# Nanobody substitutions against ThiS

The target was the sulfur carrier protein ThiS from Pseudomonadota.

Target sequence: MGTTITIMLNGEPQQLPAMTLAAFVSLIGEPASLATAVNGEFVARDVRAAYQLKEGDEVMTFQPITGG

Starting nanobody (VHH), numbered sequentially along the chain: QVQLQESGGGLVMTGGSLRLSCAVSGRSFKKLTMAWFRQAPGKEREFVSGMRWSKGSTYSADSVKDRFTISRDKTKNTVYLQMNSLKPEDTAVYYCAAIVLRRDGDENPLTPTFYWGQGTQVTVSS

This is the structural model for those sequences.
Amino acid sequence: MGTTITIMLNGEPQQLPAMTLAAFVSLIGEPASLATAVNGEFVARDVRAAYQLKEGDEVMTFQPITGG
Amino acid sequence: QVQLQESGGGLVMTGGSLRLSCAVSGRSFKKLTMAWFRQAPGKEREFVSGMRWSKGSTYSADSVKDRFTISRDKTKNTVYLQMNSLKPEDTAVYYCAAIVLRRDGDENPLTPTFYWGQGTQVTVSS
Repeated sequence: MGTTITIMLNGEPQQLPAMTLAAFVSLIGEPASLATAVNGEFVARDVRAAYQLKEGDEVMTFQPITGG
Repeated sequence: QVQLQESGGGLVMTGGSLRLSCAVSGRSFKKLTMAWFRQAPGKEREFVSGMRWSKGSTYSADSVKDRFTISRDKTKNTVYLQMNSLKPEDTAVYYCAAIVLRRDGDENPLTPTFYWGQGTQVTVSS
């Protein structure tokens, strides 16, 4: 299987191959408006490709509320 | 539950092209994402390109996005990776992956489950 890392995804452990946050979000297939935070810090869509997920990262995903 | 079989690997010269295929069998494809990963000798497996099966939307790693294209043929239940302008650094075992998203438990967000093919070797000579 190759090398995997374990991250916490929304509070639950998840094993993944090494990948950027952008690749991960693309694989879970969430809407383009999905917001992400890693280790308590917001990571904007346009910088997700620069963030390499690593062992122990705490990833939070959520859909921002838009409009009323 | 999902079975994957890669094919199409081989030896190619720098600048050449190859098309990899991954035949997919299994149950529902509604919440299915297909992806290609690769692992070069001495390196970690890395994401190459992925596609939402039903919608057809794609995402590729920056290192390959101008050279590699993921596509599918729904009638053959097959996903492809077209690799153009190949470089020696593209040499790797290429793995097809199926990512099935499930909602388990009460209010859970989607939980990915990865299924992997056996891999197909691509070797790019200089």

All structures and binding effects here were computed rather than measured, and may be mistaken.

## Round 1: I99L/L101Y

In the nanobody's CDR3, I99 grazed target L27 and L101 rested against target I28. The double substitution was predicted to bind worse than the starting design and was dropped. It gave no reliable pose, and the effects of the two substitutions could not be separated.

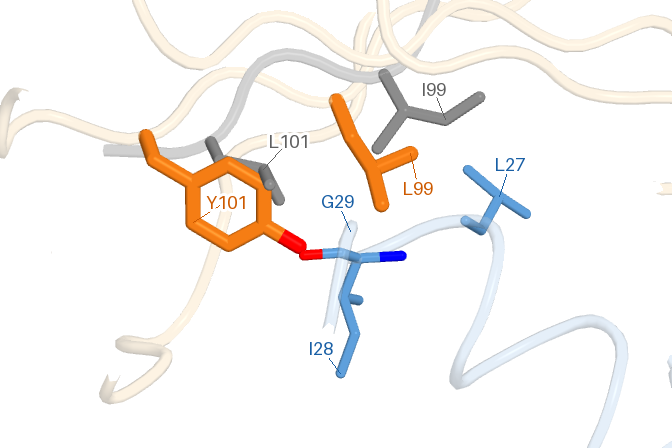
I99L/L101Y near target L27 and I28, with old side chains in gray, new ones in orange and target residues in blue. Here and below, any dashes link polar atoms that lie close in one sampled model; the text follows the consensus of the predictions, so the two can differ.

## Round 2: Y59S

Y59 in CDR2 lay against target helix residues A22, A23 and S26. Serine was expected to hurt. The complex could not be modelled with confidence, but so short a side chain probably left that helix face uncovered.

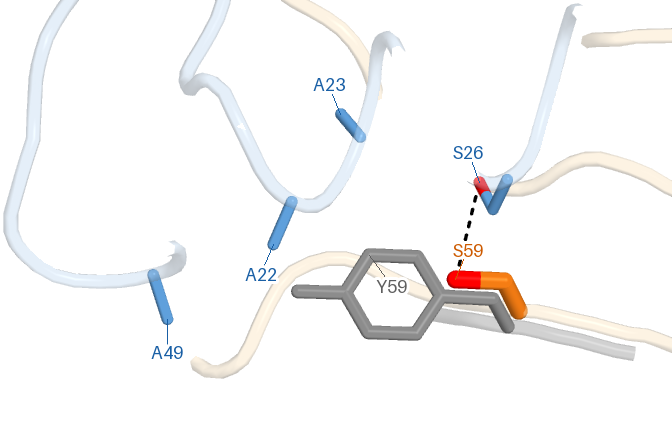
Y59S beside target A22, A23 and S26.

## Round 3: Y59T

Threonine next replaced the same helix-facing tyrosine. The modelled interaction got weaker, again without a dependable pose. One more methyl group than serine was apparently no substitute for a broad aromatic ring.

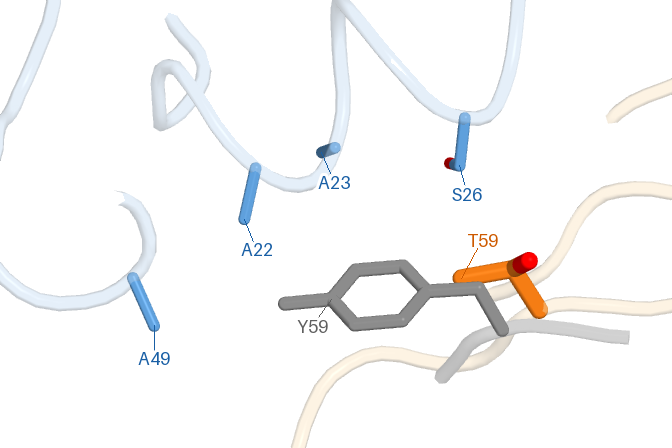
Y59T beside target A22, A23 and S26.

## Round 4: F114I

F114 in CDR3 touched target L16 and L27. Isoleucine was predicted to be damaging, and the nanobody's placement became uncertain. The side chain was still hydrophobic, suggesting that the ring's shape or reach mattered.

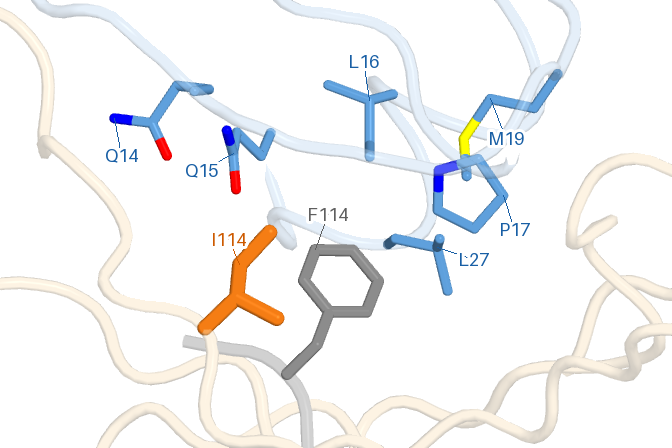
F114I among target L16, P17 and L27.

## Round 5: N108W/P109A

In CDR3, N108 had no lasting target contact, while P109 leaned on target N10. The pair was predicted to bind better and entered the working design.

W108 lay against target F62 and Q63, and its backbone hydrogen-bonded to target T61. A109 only brushed target N10, while binder K55 gained contact with target E30. The wider footprint may have helped, although neither substitution was tested alone.

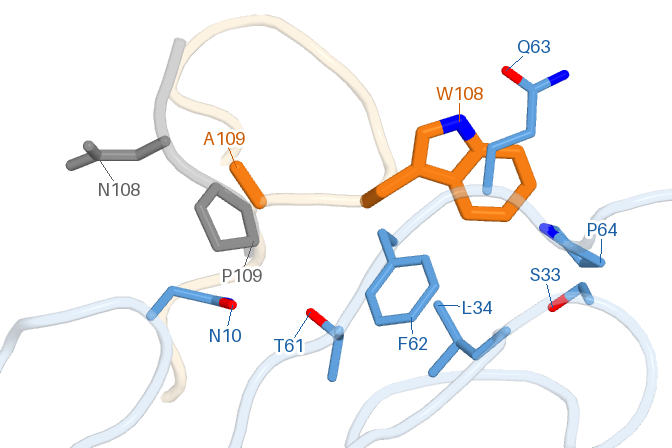
N108W/P109A near target N10, T61, F62 and Q63, with the old binder overlaid on the new pose.

## Round 6: L101Y

Binder L101, which contacted target I28, became tyrosine, this time with binder I99 intact. The substitution was expected to hurt badly relative to the new working design. No trustworthy pose emerged; the long, polar-tipped ring may have fitted poorly where leucine had sat.

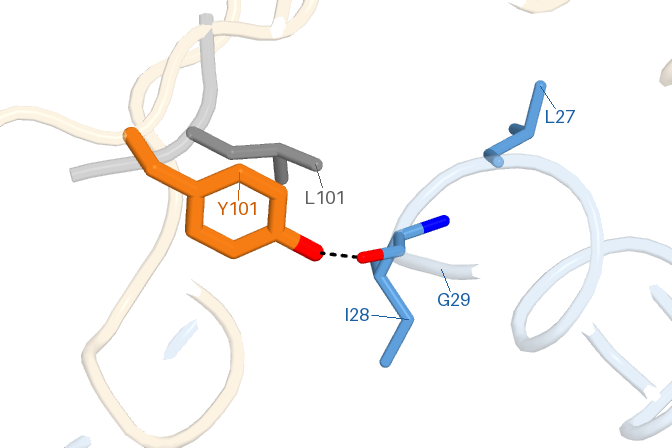
L101Y near target L27, I28 and G29.

## Round 7: L101F

Phenylalanine then replaced the same leucine next to target I28. The variant was predicted to bind worse and could not be placed reliably. Since this ring had no hydroxyl, aromatic bulk itself seemed a poor match for the site.

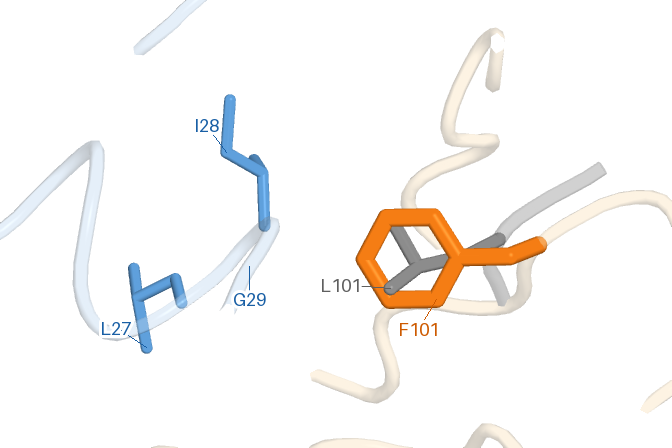
L101F near target L27, I28 and G29.

## Round 8: T33S

T33 in CDR1 touched target L27 and hydrogen-bonded to its backbone. With serine, the modelled interaction got much stronger, and T33S joined the working design.

S33 kept both contacts. Binder A35 and F47 gained contacts with target L27 and M19, respectively, while binder R45 lost target M1, binder F114 lost target L27, and binder W108 lost its bond to target T61. Removing a methyl group may have let the surfaces settle together, though these exchanges did not clearly explain so large a gain.

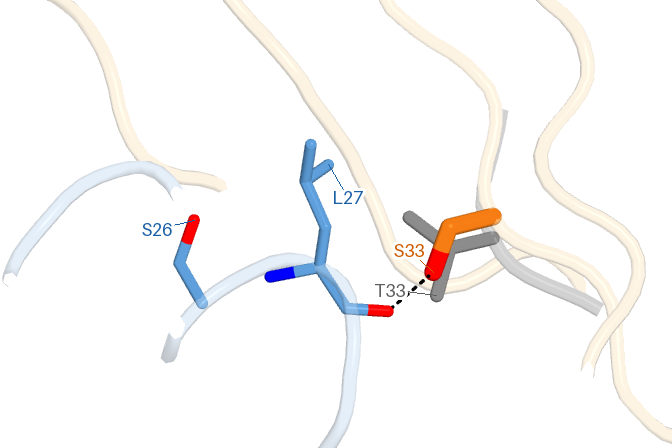
T33S next to target S26 and L27.

## Round 9: P112V

P112 in CDR3 nestled among target L9, Q14, F24 and I28. Valine was predicted to be damaging. It made a backbone hydrogen bond to target Q14 but lost proline's packing. Binder L110 picked up target Q14 and I28, whereas binder R52 and K55 lost links to the target's G29–E30 loop. Proline's compact ring probably both filled this hollow and shaped CDR3.

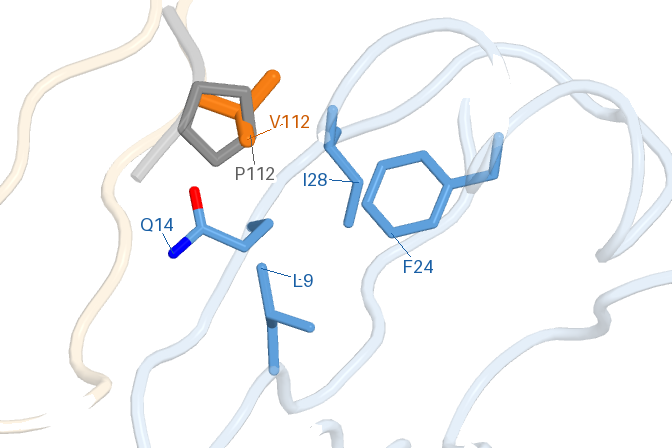
P112V among target L9, Q14, F24 and I28.

## Round 10: I99Q

In the working design, I99 of CDR3 sat against target L27. Glutamine was predicted to bind far worse, with no convincing pose. Burying a polar amide against leucine would likely cost hydrogen bonds to water without replacing them.

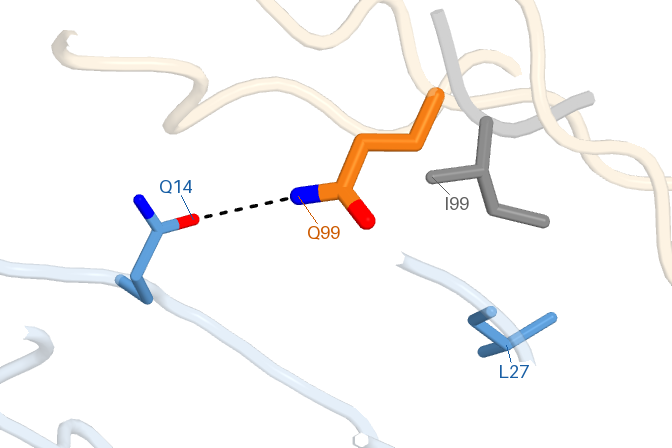
I99Q near target Q14 and L27.

## Round 11: Y59L

Binder Y59 still covered target A22, A23 and S26. Leucine made the modelled interaction much weaker, although it reached the same residues. Binder R45 and W116 gained target M1, but binder F47 lost target M19, and binder K55 lost its packing and salt bridge with target E30. The flat ring may have supported the wider interface in a way leucine could not.

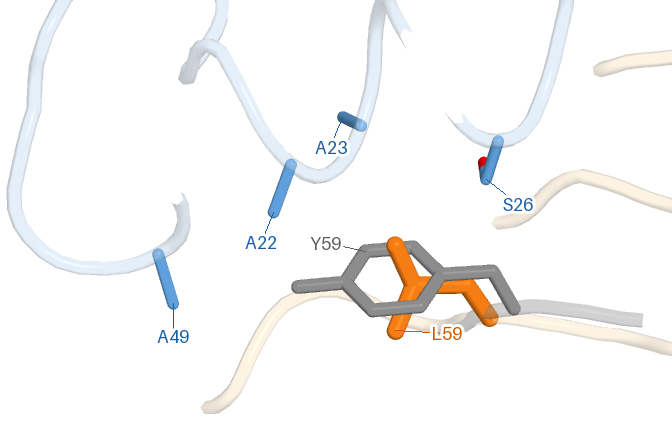
Y59L beside target A22, A23 and S26.

## Round 12: S33N

Binder S33 both touched target L27 and bonded to its backbone. Asparagine was expected to hurt. It preserved the hydrogen bond but not the packing; binder K55 also lost its salt bridge to target E30, while binder R45 gained target M1. The larger side chain plausibly prevented a close fit.

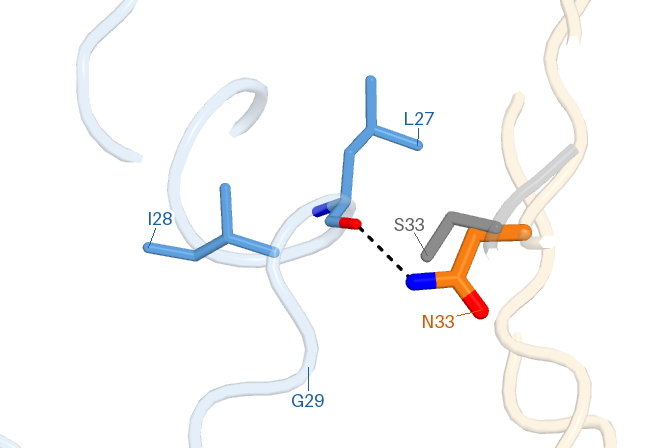
S33N next to target L27, I28 and G29.

## Round 13: Y59N/L101I

Binder Y59 faced target A22, A23 and S26, and binder L101 met target I28. Together the substitutions were predicted to be very damaging.

N59 touched and hydrogen-bonded to target S26 but left both alanines, while I101 still met target I28. Binder W108 and L110 gained contacts, and binder F114 lost target P17. Reduced helix coverage was a plausible cause, but L101I could also have contributed.

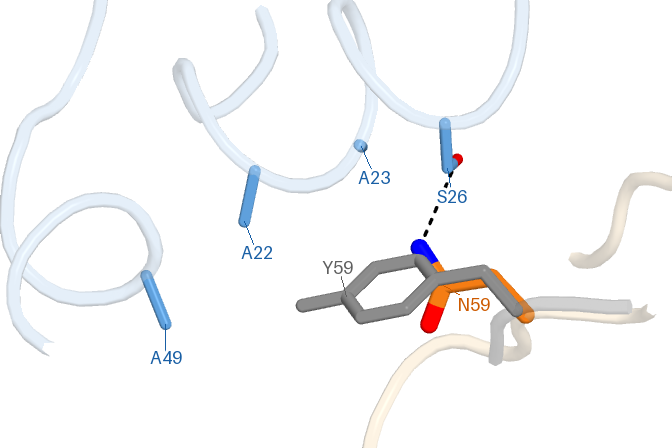
Y59N beside target A22, A23 and S26.

## Round 14: W108G

By this stage, W108 in CDR3 rested only against target Q63. Glycine was predicted to be tolerated, with about the same result, and the working design kept tryptophan. G108 merely skimmed target Q63, suggesting that the indole ring contributed little in this background.

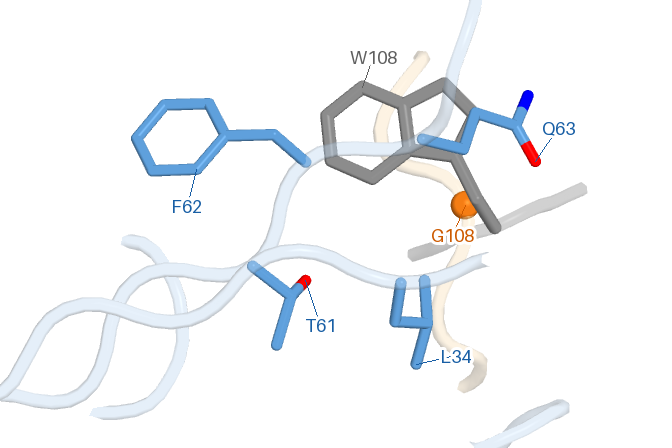
W108G near target T61, F62 and Q63.

## Round 15: S33R/L101F

Binder S33 bonded to the backbone of target L27, and binder L101 contacted neighbouring I28. This pair was predicted to bind much worse. Both new side chains touched the same partners, but the hydrogen bond disappeared, as did the contacts of binder F47 and F114 with target M19 and P17, respectively. Added bulk at either position may have crowded the end of the target helix.

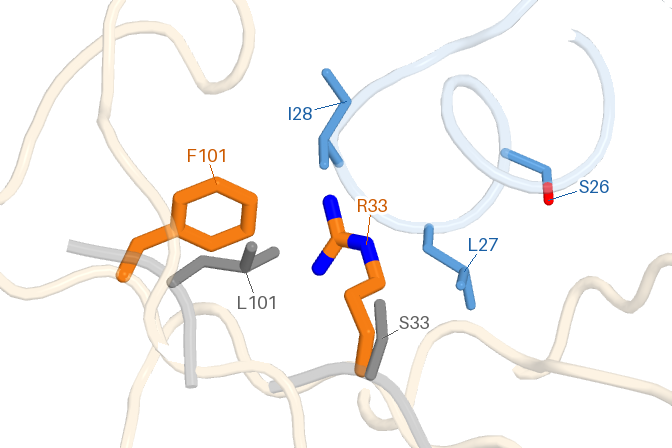
S33R/L101F around target S26, L27 and I28.

## Round 16: T111P/F114R

In CDR3, T111 lightly brushed target Q14, and F114 lay over target L16 and P17. The combination was expected to hurt severely and yielded no credible pose. A charge on that nonpolar patch or a proline-constrained backbone could have been responsible.

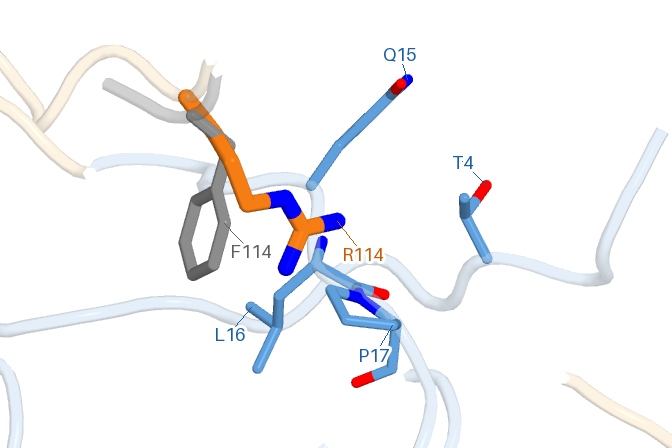
F114R near target L16 and P17, with the variant overlaid on the earlier design's pose.

## Round 17: F114Y

This substitution added a hydroxyl to the binder ring covering target L16 and P17. The modelled interaction weakened. Y114 retained target L16 but lost P17, and binder F47 lost target M19. The hydroxyl probably displaced the ring from a snug nonpolar site.

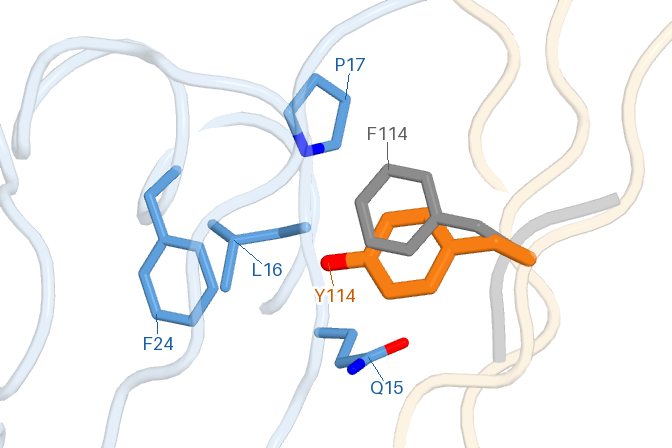
F114Y near target L16, P17 and F24.

## Round 18: T111R

Binder T111 made only glancing contact with target Q14. Arginine was predicted to be advantageous and was carried into the working design.

R111 hydrogen-bonded to target Q14 and the backbone of target L9, and lay along target E12. The backbones of binder W108 and P112 also regained bonds to target T61 and Q14, respectively. Arginine's length likely brought hydrogen-bond donors to strand residues that threonine could not reach.

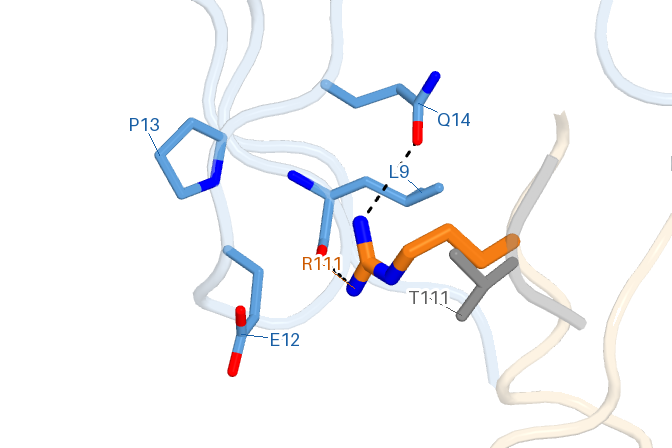
T111R among target L9, E12 and Q14.

## Round 19: M34K/L101S

M34 in CDR1 scarcely reached target L27, while L101 in CDR3 sat against target I28. The variant was predicted to bind far worse and was dropped.

K34 remained marginal, and S101 only grazed target L27 and I28. Binder R52 gained bonds to the target backbone at V25 and S26, but binder R111 lost its hydrogen bonds and K55 its salt bridge. Lost hydrophobic packing, or a lysine unsettling the nanobody's fold, might explain the result.

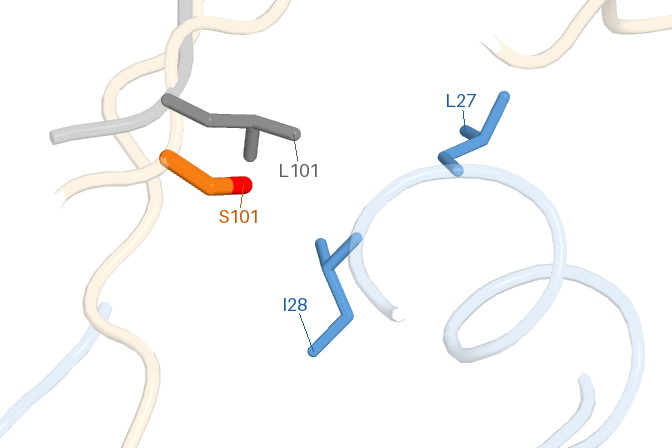
L101S near target L27 and I28.

## The resulting design

The best design combined T33S/N108W/P109A/T111R. It had a confidently modelled interface and was predicted to bind far better than the start.

Final sequence: QVQLQESGGGLVMTGGSLRLSCAVSGRSFKKLSMAWFRQAPGKEREFVSGMRWSKGSTYSADSVKDRFTISRDKTKNTVYLQMNSLKPEDTAVYYCAAIVLRRDGDEWALRPTFYWGQGTQVTVSS

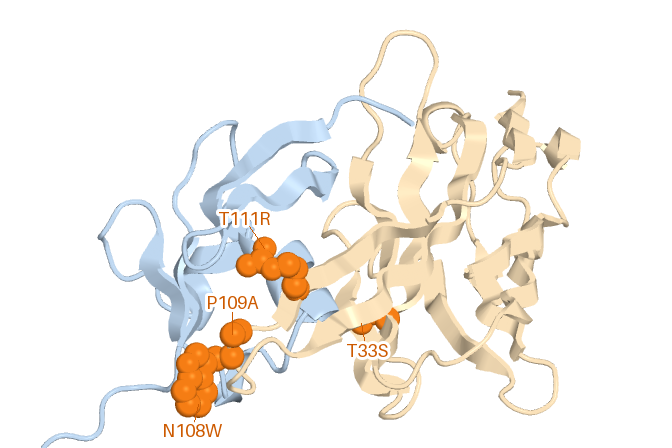
The final complex, with the target pale blue, the binder pale orange and side chains that differ from the start as orange spheres.

## What the predictions favored

The predictions favored close hydrophobic coverage of the target helix: binder Y59 over target A22, A23 and S26, and aliphatic I99 and L101 against target L27 and I28. Binder position 33 did best with a small serine bonding to the target backbone. Along the target strands, the preferred binder residues were a rigid proline at 112, phenylalanine at 114 and a long hydrogen-bond donor at 111; position 108 tolerated losing its side chain.

Framework F37, E44, R45, F47 and W116 added contacts, and binder R52 and K55 formed salt bridges with target E30, but none was varied. The predictions argued against smaller nonaromatic residues at binder position 59, bulk at 33, a polar amide at 99, aromatic rings at 101, valine at 112, and branching or a hydroxyl at 114.